Interviewer: The site on this CP4-57 prophage protein from Escherichia coli combines an exposed strand edge, with backbone groups seeking hydrogen bonds, and a greasy patch bordered by polar residues. How does a minibinder satisfy both?

Target: MQLASRFGHVNQIRRERPLTRGELMYHVPSIFGEDRHTSRSERYAYIPTITVLENLQREGFQPFFACQTRVRDQSRREYTKHMLRLRRSGQITGQHVPEIILLNSHDGSSGYQMLPGYFRAICTNGLVCGQSLGEVRVPHRGNVVDRVIEGAYEVVARF

Starting binder: QELERKVEELFQEFKEILKKNPTSFILAFFDDEEGEIEFFTLNYSDLDNPEKLKEFRRFLRKALEQQAKKEEEEAQQ

Here is the predicted structure of the unmutated complex.
Amino acid sequence: MQLASRFGHVNQIRRERPLTRGELMYHVPSIFGEDRHTSRSERYAYIPTITVLENLQREGFQPFFACQTRVRDQSRREYTKHMLRLRRSGQITGQHVPEIILLNSHDGSSGYQMLPGYFRAICTNGLVCGQSLGEVRVPHRGNVVDRVIEGAYEVVARF
Amino acid sequence: QELERKVEELFQEFKEILKKNPTSFILAFFDDEEGEIEFFTLNYSDLDNPEKLKEFRRFLRKALEQQAKKEEEEAQQ
Repeated sequence: MQLASRFGHVNQIRRERPLTRGELMYHVPSIFGEDRHTSRSERYAYIPTITVLENLQREGFQPFFACQTRVRDQSRREYTKHMLRLRRSGQITGQHVPEIILLNSHDGSSGYQMLPGYFRAICTNGLVCGQSLGEVRVPHRGNVVDRVIEGAYEVVARF
Repeated sequence: QELERKVEELFQEFKEILKKNPTSFILAFFDDEEGEIEFFTLNYSDLDNPEKLKEFRRFLRKALEQQAKKEEEEAQQ
């Protein structure tokens, strides 16, 4: 029996402080994944989620929760669905504070979803429910970086 | 029985949030036992859709059942 199977979820991490790059790399490597394992479309332009995160960090938001879906094939751990929850540095442990949920799916048709809102954890299994104030989608093609930056401003403006 | 009460309480809470805020939507998600992140969204117009409301209730029940199982296993340790 592995010691960490119950108390150290390998594919997720939460802290009462901003997550470090090392913590993200260890627990949720798909945030750093390049488009090497799943790309079969030349019109499909993938940008690693870490790039999107870095832009949101410049706007004052920090990740405090990250998770990715489990895969049986370890070579695919860098190419799975993942999610980040971000809050401003001084509001990470607050209640009813602005939060951005950043979603990225590797299903080929999904882009990045940025969801500004007020969310709370309901249970320790990760159940989170909340009121979203809108949705910004950025497809995986074209000027994704510019679109993400525009989206980040749009999301911040919703507060 | 206790599970169903909690499901109903959450279900009604989020319906009320939507009623008060029609231009927003409810997002729910959890990490299931298969290692997938499951997501559900509920829009104001969905309040008139019995199948969507049934799906939302089922979603909440699945998440809470998983939590109850997890708590039972932790109590055995």

Designer: Every structure and outcome here is a computed prediction, with nothing measured at the bench. The starting design, the current lead, pairs its first strand with the target's V128, G130 and S132. The binder's L27, F29, I37 and F39 cover hydrophobic surface, its E13 forms a salt bridge with target R120, and its third helix meets the target loop around N125.

Interviewer: Would L64I/Q67T make a stronger or weaker candidate?

Designer: Neither; predicted binding is equivalent, so the lead stays. In the third helix, Q67 hydrogen-bonds to the target's T124 and N125, while L64 grazes that loop. Neither replacement keeps a steady contact, and the binder repositions, suggesting those hydrogen bonds are dispensable.

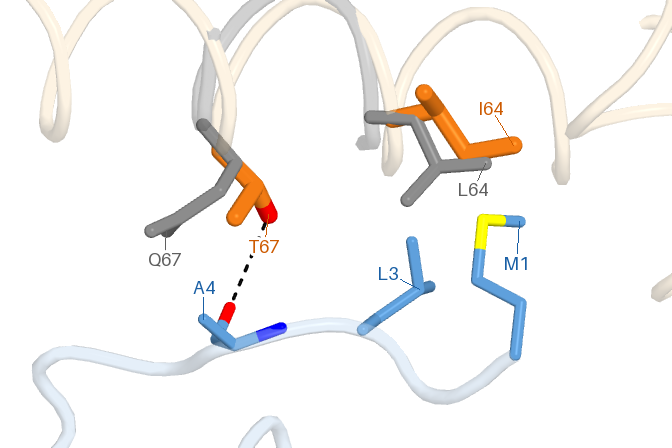
Q67T/L64I near target M1, L3 and A4, with the old binder overlaid on the new pose, old side chains gray, new ones orange and target residues blue. These views use one predicted model apiece and draw its polar contacts as dashes; the description keeps to bonds found in a majority of the models.

Interviewer: Can K70M out-bind the current lead?

Designer: No, it is predicted to tie. Lysine in the third helix only brushes the target's T124 and N125. Methionine rests against N125 in an altered pose, but a greasy contact with a polar residue may be worth little.

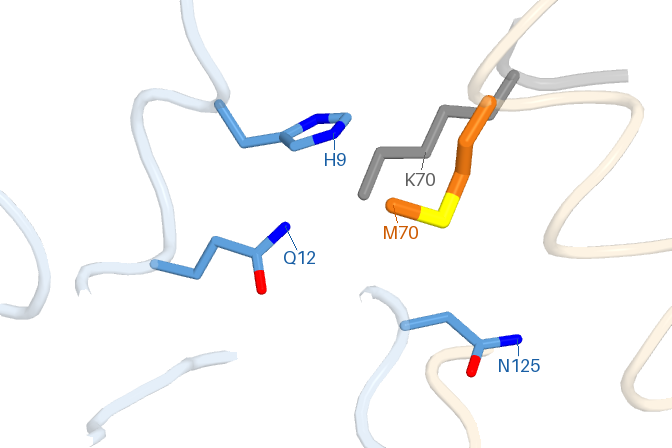
K70M near target H9, Q12 and N125, with the old binder overlaid on the new pose.

Interviewer: How does I26Y/A28Y affect recognition?

Designer: Predicted recognition is essentially unchanged. These first-strand positions go from marginal contact to Y26 touching the target's L103 and L115, and Y28 its M83 and V128. However, the binder moves and its F29 leaves M83 and V128, so gains may simply offset losses.

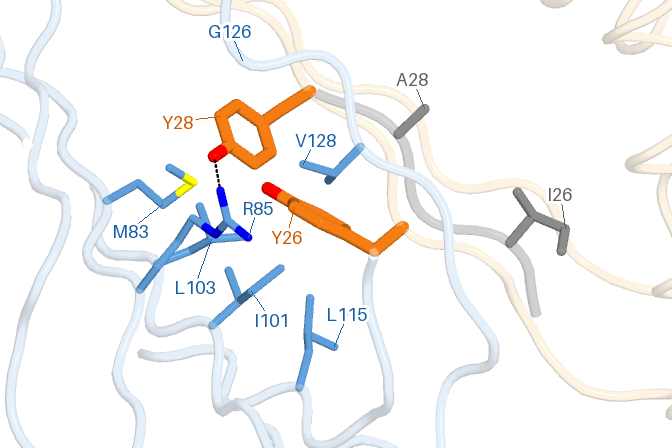
I26Y/A28Y near target M83, L103, L115 and V128, with the old binder overlaid on the new pose.

Interviewer: Would F29V/L64V be an upgrade?

Designer: More of a wash, by prediction. In the first strand, V29 keeps the target's M83 but loses I101 and V128, and V64 has no steady partner. The binder's F25 and L27 now pair with target G130 and V128, a slide along the strand that may compensate.

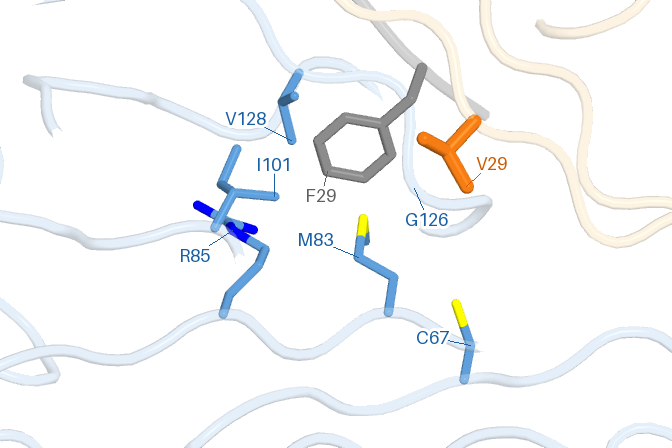
F29V with target M83, I101 and V128.

Interviewer: Is I17Q a help or a hindrance?

Designer: Neither, in the model. This first-helix position trades a glancing contact with the target's Q131 for one with R120. The binder resettles, its I26 reaching target L115 as its F29 leaves M83 and V128, with no evident net gain.

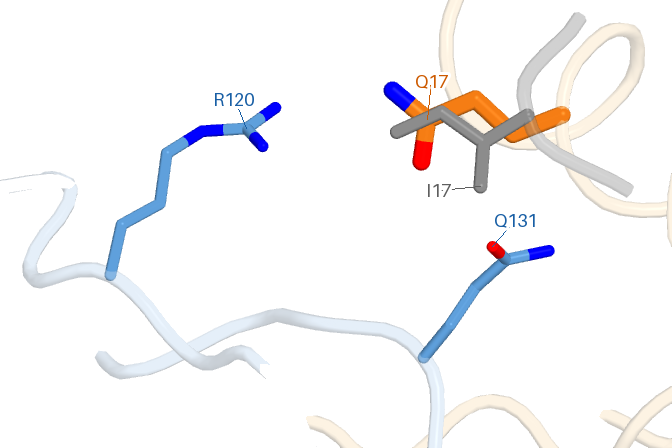
I17Q with target R120 and Q131.

Interviewer: How does E36V/F39V compare with the current lead?

Designer: Its predicted affinity matches closely. In the second strand, position 36 skims the target's T69 either way, while the smaller V39 gives up M83 and most contact with L103. The binder shifts, and new first-strand contacts may cover the loss. The starting design still leads.

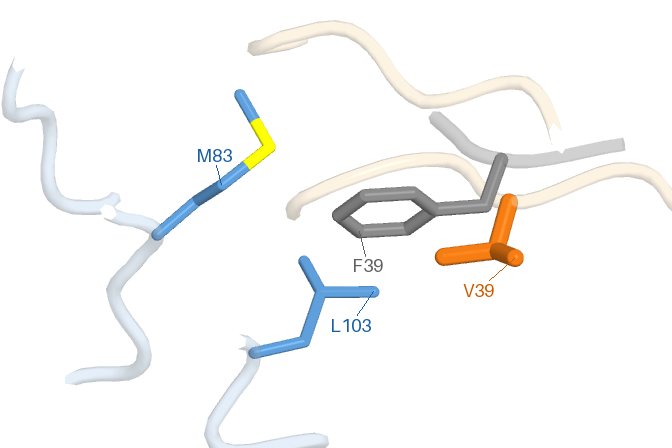
F39V with target M83 and L103.

Interviewer: Is L27H a stronger or weaker candidate?

Designer: Stronger, the prediction says, and it becomes the current lead. Leucine lies against the target's I101 and F119. Histidine keeps the backbone bond to G130, contacts L115 and S132 instead, and adds a hydrogen bond to S132. A ring that can both pack and hydrogen-bond plausibly suits this border between greasy and polar surface.

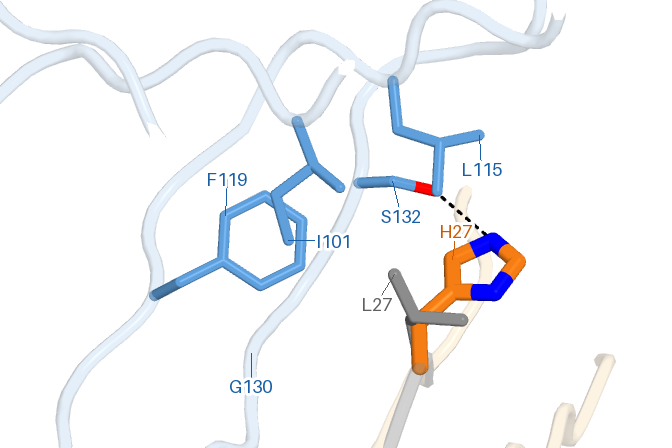
L27H with target I101, L115, F119, G130 and S132.

Interviewer: Can D31L/Q67S out-bind that?

Designer: Yes, by a wide predicted margin, and both edits carry forward. First-strand position 31 lies lightly against the target's Q12 before and after. S67 keeps target C123 but drops the hydrogen bonds to T124 and N125. These contacts don't explain the gain. Removing a charge from the interface rim might help, but neither edit is isolated.

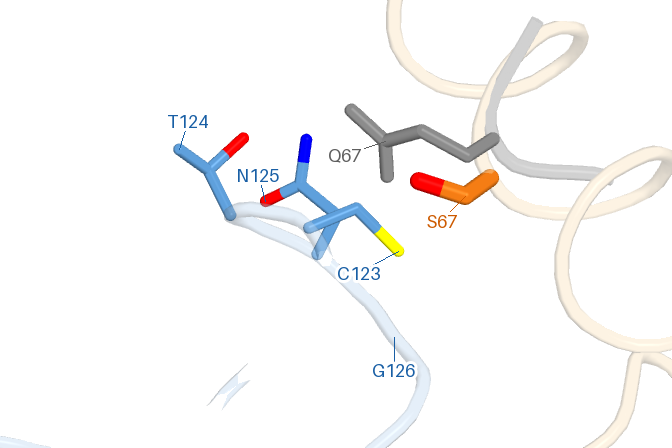
Q67S with target C123, T124, N125 and G126.

Interviewer: What does H27L/A28V do to recognition?

Designer: Predicted recognition suffers badly, so the lead stays. Leucine touches the target's F119 but loses L115 and the hydrogen bond to S132, undoing the earlier gain. V28 meets target C129 just as alanine does, so any cost it adds is unclear.

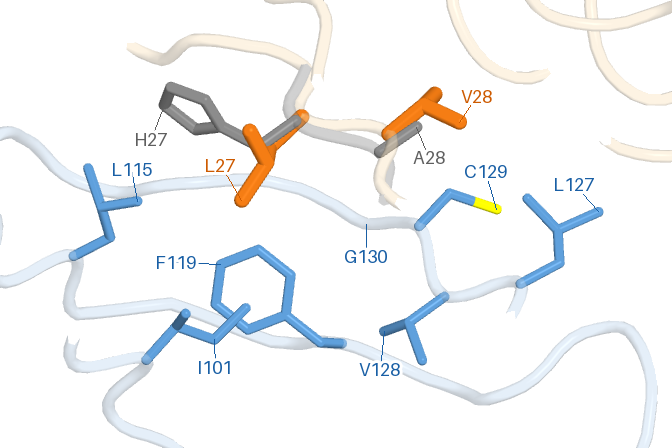
H27L/A28V with target L115, F119, C129 and G130.

Interviewer: Suppose we swap in E33Y/I37H. An upgrade?

Designer: No, a large predicted downgrade. In the binder's loop, Y33 turns a faint contact with the target's R70 into a backbone hydrogen bond. In the second strand, H37 keeps target C67 and H82 but exchanges Q68 for M83. A polar ring may fit there less well than isoleucine, though either edit could be responsible.

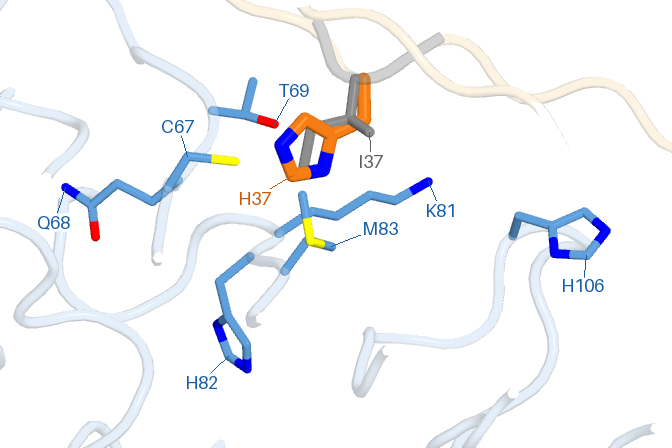
I37H with target C67, Q68, H82 and M83.

Interviewer: What is your verdict on F25K/H27T?

Designer: Neither help nor hindrance to predicted binding, so the lead holds. K25 loses the target's G134 but preserves strand pairing with S132. T27 gives up L115 yet still hydrogen-bonds to S132. That bond, shared by histidine and threonine and missing with leucine, may matter more than the ring.

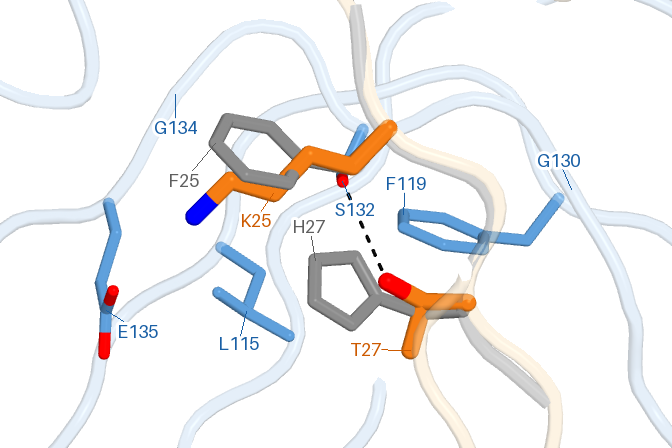
F25K/H27T with target L115, G130, S132 and G134.

Interviewer: How does E33Q measure up?

Designer: It matches the current lead in predicted affinity. The loop glutamate only grazes the target's R70, and glutamine has no lasting contact, so this charge seems to contribute little.

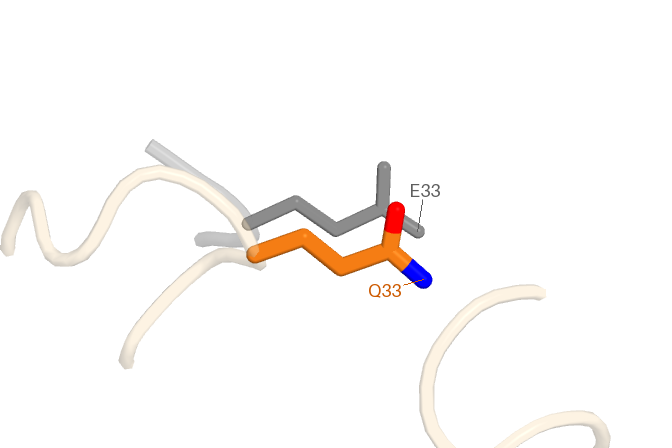
E33Q, with no target residue close enough to draw.

Interviewer: Is A28V/I37E stronger or weaker?

Designer: Much weaker, by prediction. V28 still meets the target's C129, but E37 abandons C67, Q68 and H82 and merely brushes T69 and K81. The binder's F29 also loses target R85 and I101. A carboxylate probably prefers water to that surface, although A28V appears in another large drop and may share the blame.

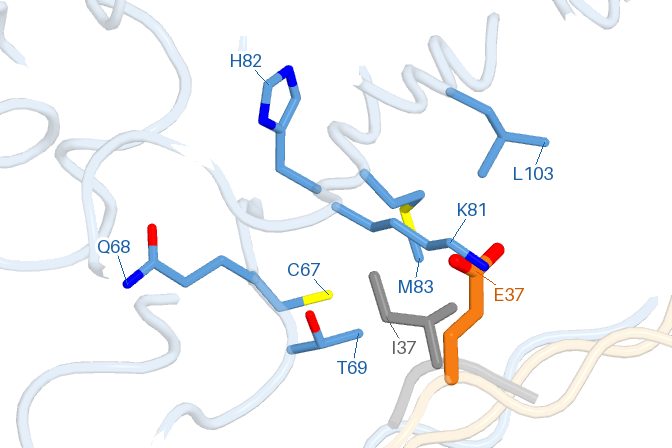
I37E with target C67, Q68, T69, K81 and H82.

Interviewer: Can A63I/E71D beat the current lead?

Designer: No, it is predicted to fall far short. In the third helix, I63 keeps the target's L127 and adds a backbone hydrogen bond to N125, while position 71 remains at the fringe of T124. The contacts don't account for the drop, though both replacements favor helices less than the originals.

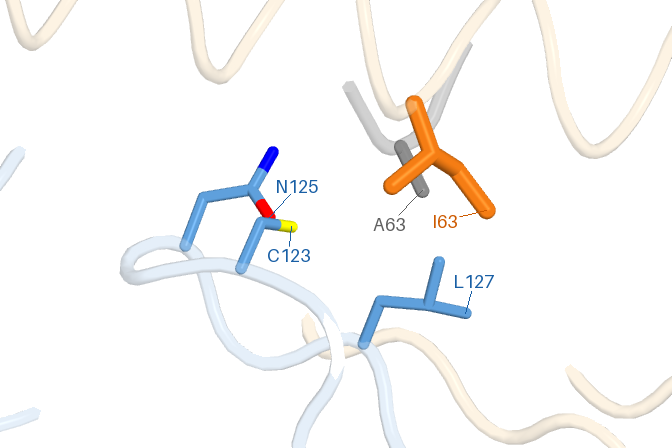
A63I with target C123, N125 and L127.

Interviewer: How does recognition respond to A28R/G35R?

Designer: It deteriorates sharply in the prediction, and the variant cannot be placed reliably. In the lead, A28 sits against the target's C129 and second-strand G35 pairs with the backbone of R70. Long, charged side chains may disturb either spot, but size alone is a doubtful explanation, since tyrosine at 28 is tolerated in an earlier, shifted pose.

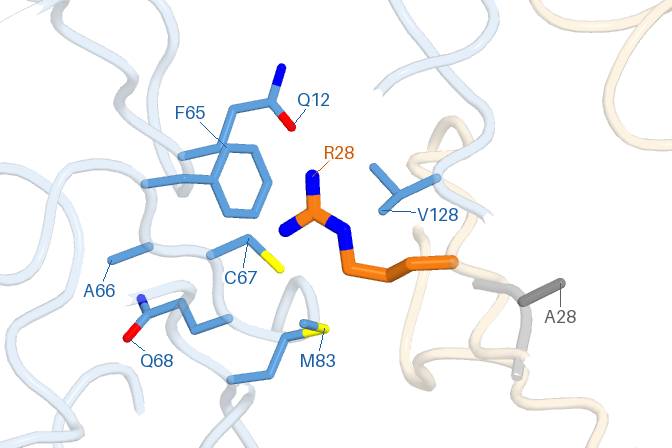
A28R, with the variant overlaid on the earlier design's pose, near target Q12, F65, C67 and V128.

Interviewer: Would L60Y be an upgrade?

Designer: No, a steep computed downgrade. Leucine in the third helix lightly touches the target's L127. Tyrosine presses against L127 and C129, while the binder's F14 loses target G130. The larger ring may crowd the helices where they meet the target strand, so more contact need not mean a better fit.

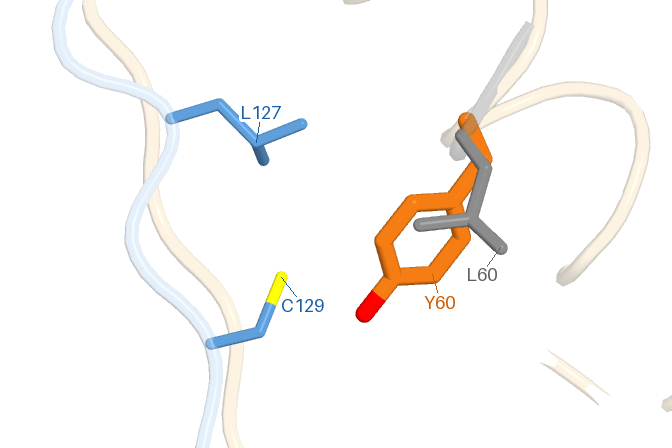
L60Y with target L127 and C129.

Interviewer: Does F25K/E71A help or hinder?

Designer: It helps predicted binding and becomes the current lead. K25 keeps the backbone bond to the target's S132 while losing G134, and A71 gives up a faint contact with T124. The binder's H27 gains target F119 as its F39 loses L115. Alanine may steady the helix, but F25K is never tested alone, so the credit stays with the pair.

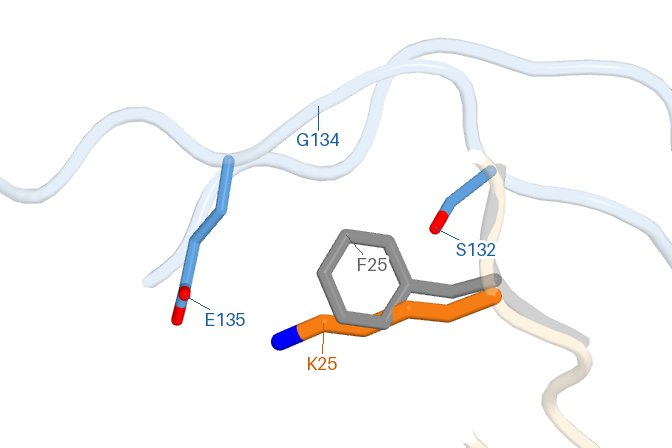
F25K with target S132, G134 and E135.

Interviewer: Where does E36D/P50K stand against that lead?

Designer: Level in predicted affinity, so it is not kept. Either acid at 36 just skims the target's T69, and position 50, in the third helix, stays clear of the target. Both appear peripheral.

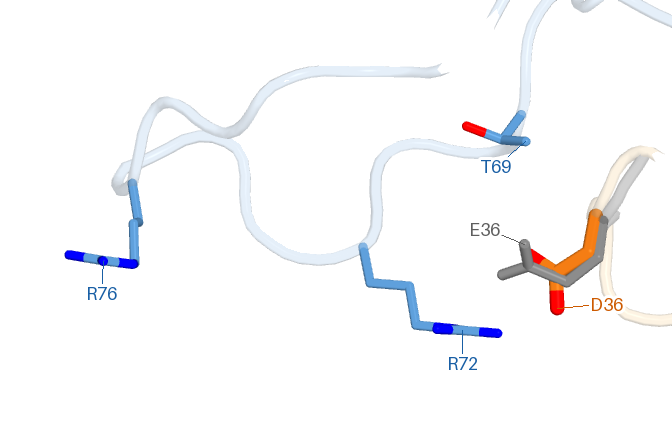
E36D with target T69, R72 and R76.

Interviewer: Would E13G/T41Y be stronger or weaker?

Designer: Far weaker, the model suggests. Glycine removes the salt bridge to the target's R120 and may loosen the first helix. In the second strand, Y41 loses threonine's slight contact with target H106. The missing salt bridge is a plausible cause, though not separated from T41Y.

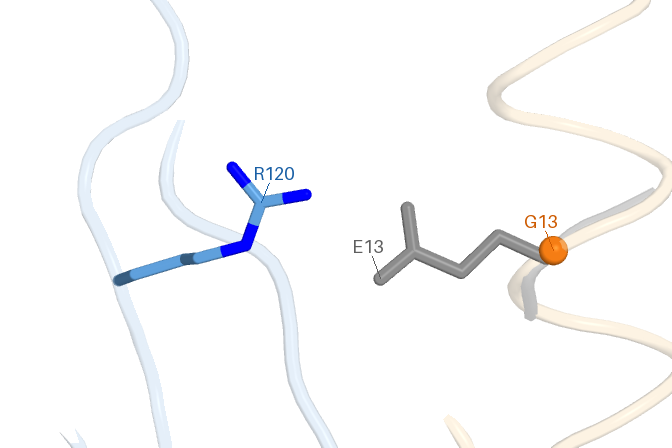
E13G with target R120.

Interviewer: Which design comes out best overall?

Designer: The one carrying L27H, D31L/Q67S and F25K/E71A. Its predicted binding is far better than the start's, and its modelled interface is confident.

Final binder: QELERKVEELFQEFKEILKKNPTSKIHAFFLDEEGEIEFFTLNYSDLDNPEKLKEFRRFLRKALEQSAKKAEEEAQQ

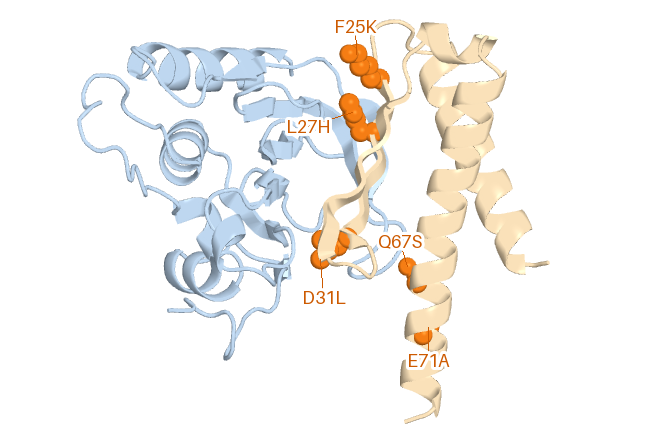
The final complex, with the target pale blue, the binder pale orange and side chains that differ from the start as orange spheres.

Interviewer: So what does this target want from a binder?

Designer: The predictions favor a strand whose positions 25, 27 and 29 pair with the target's S132, G130 and V128. Position 27 does best with a side chain that can hydrogen-bond to S132, such as histidine or threonine. Hydrophobic F29, I37 and F39 cover the patch around target M83, C67 and L103, although valine at 29 or 39 is tolerated in shifted poses of the starting design. In the first helix, L10 and F14 cover target I122 and C129, and an acid at 13 meets R120. L31 with S67, and K25 with A71, are favored as pairs.

The clearest thing to avoid is tyrosine at 60. On evidence from paired edits, the predictions also discourage polar or charged residues at 37, valine or arginine at 28, arginine at 35, isoleucine at 63 and glycine at 13. Around target L127 and C129, they favor keeping the modest A28, L60 and A63 over adding bulk.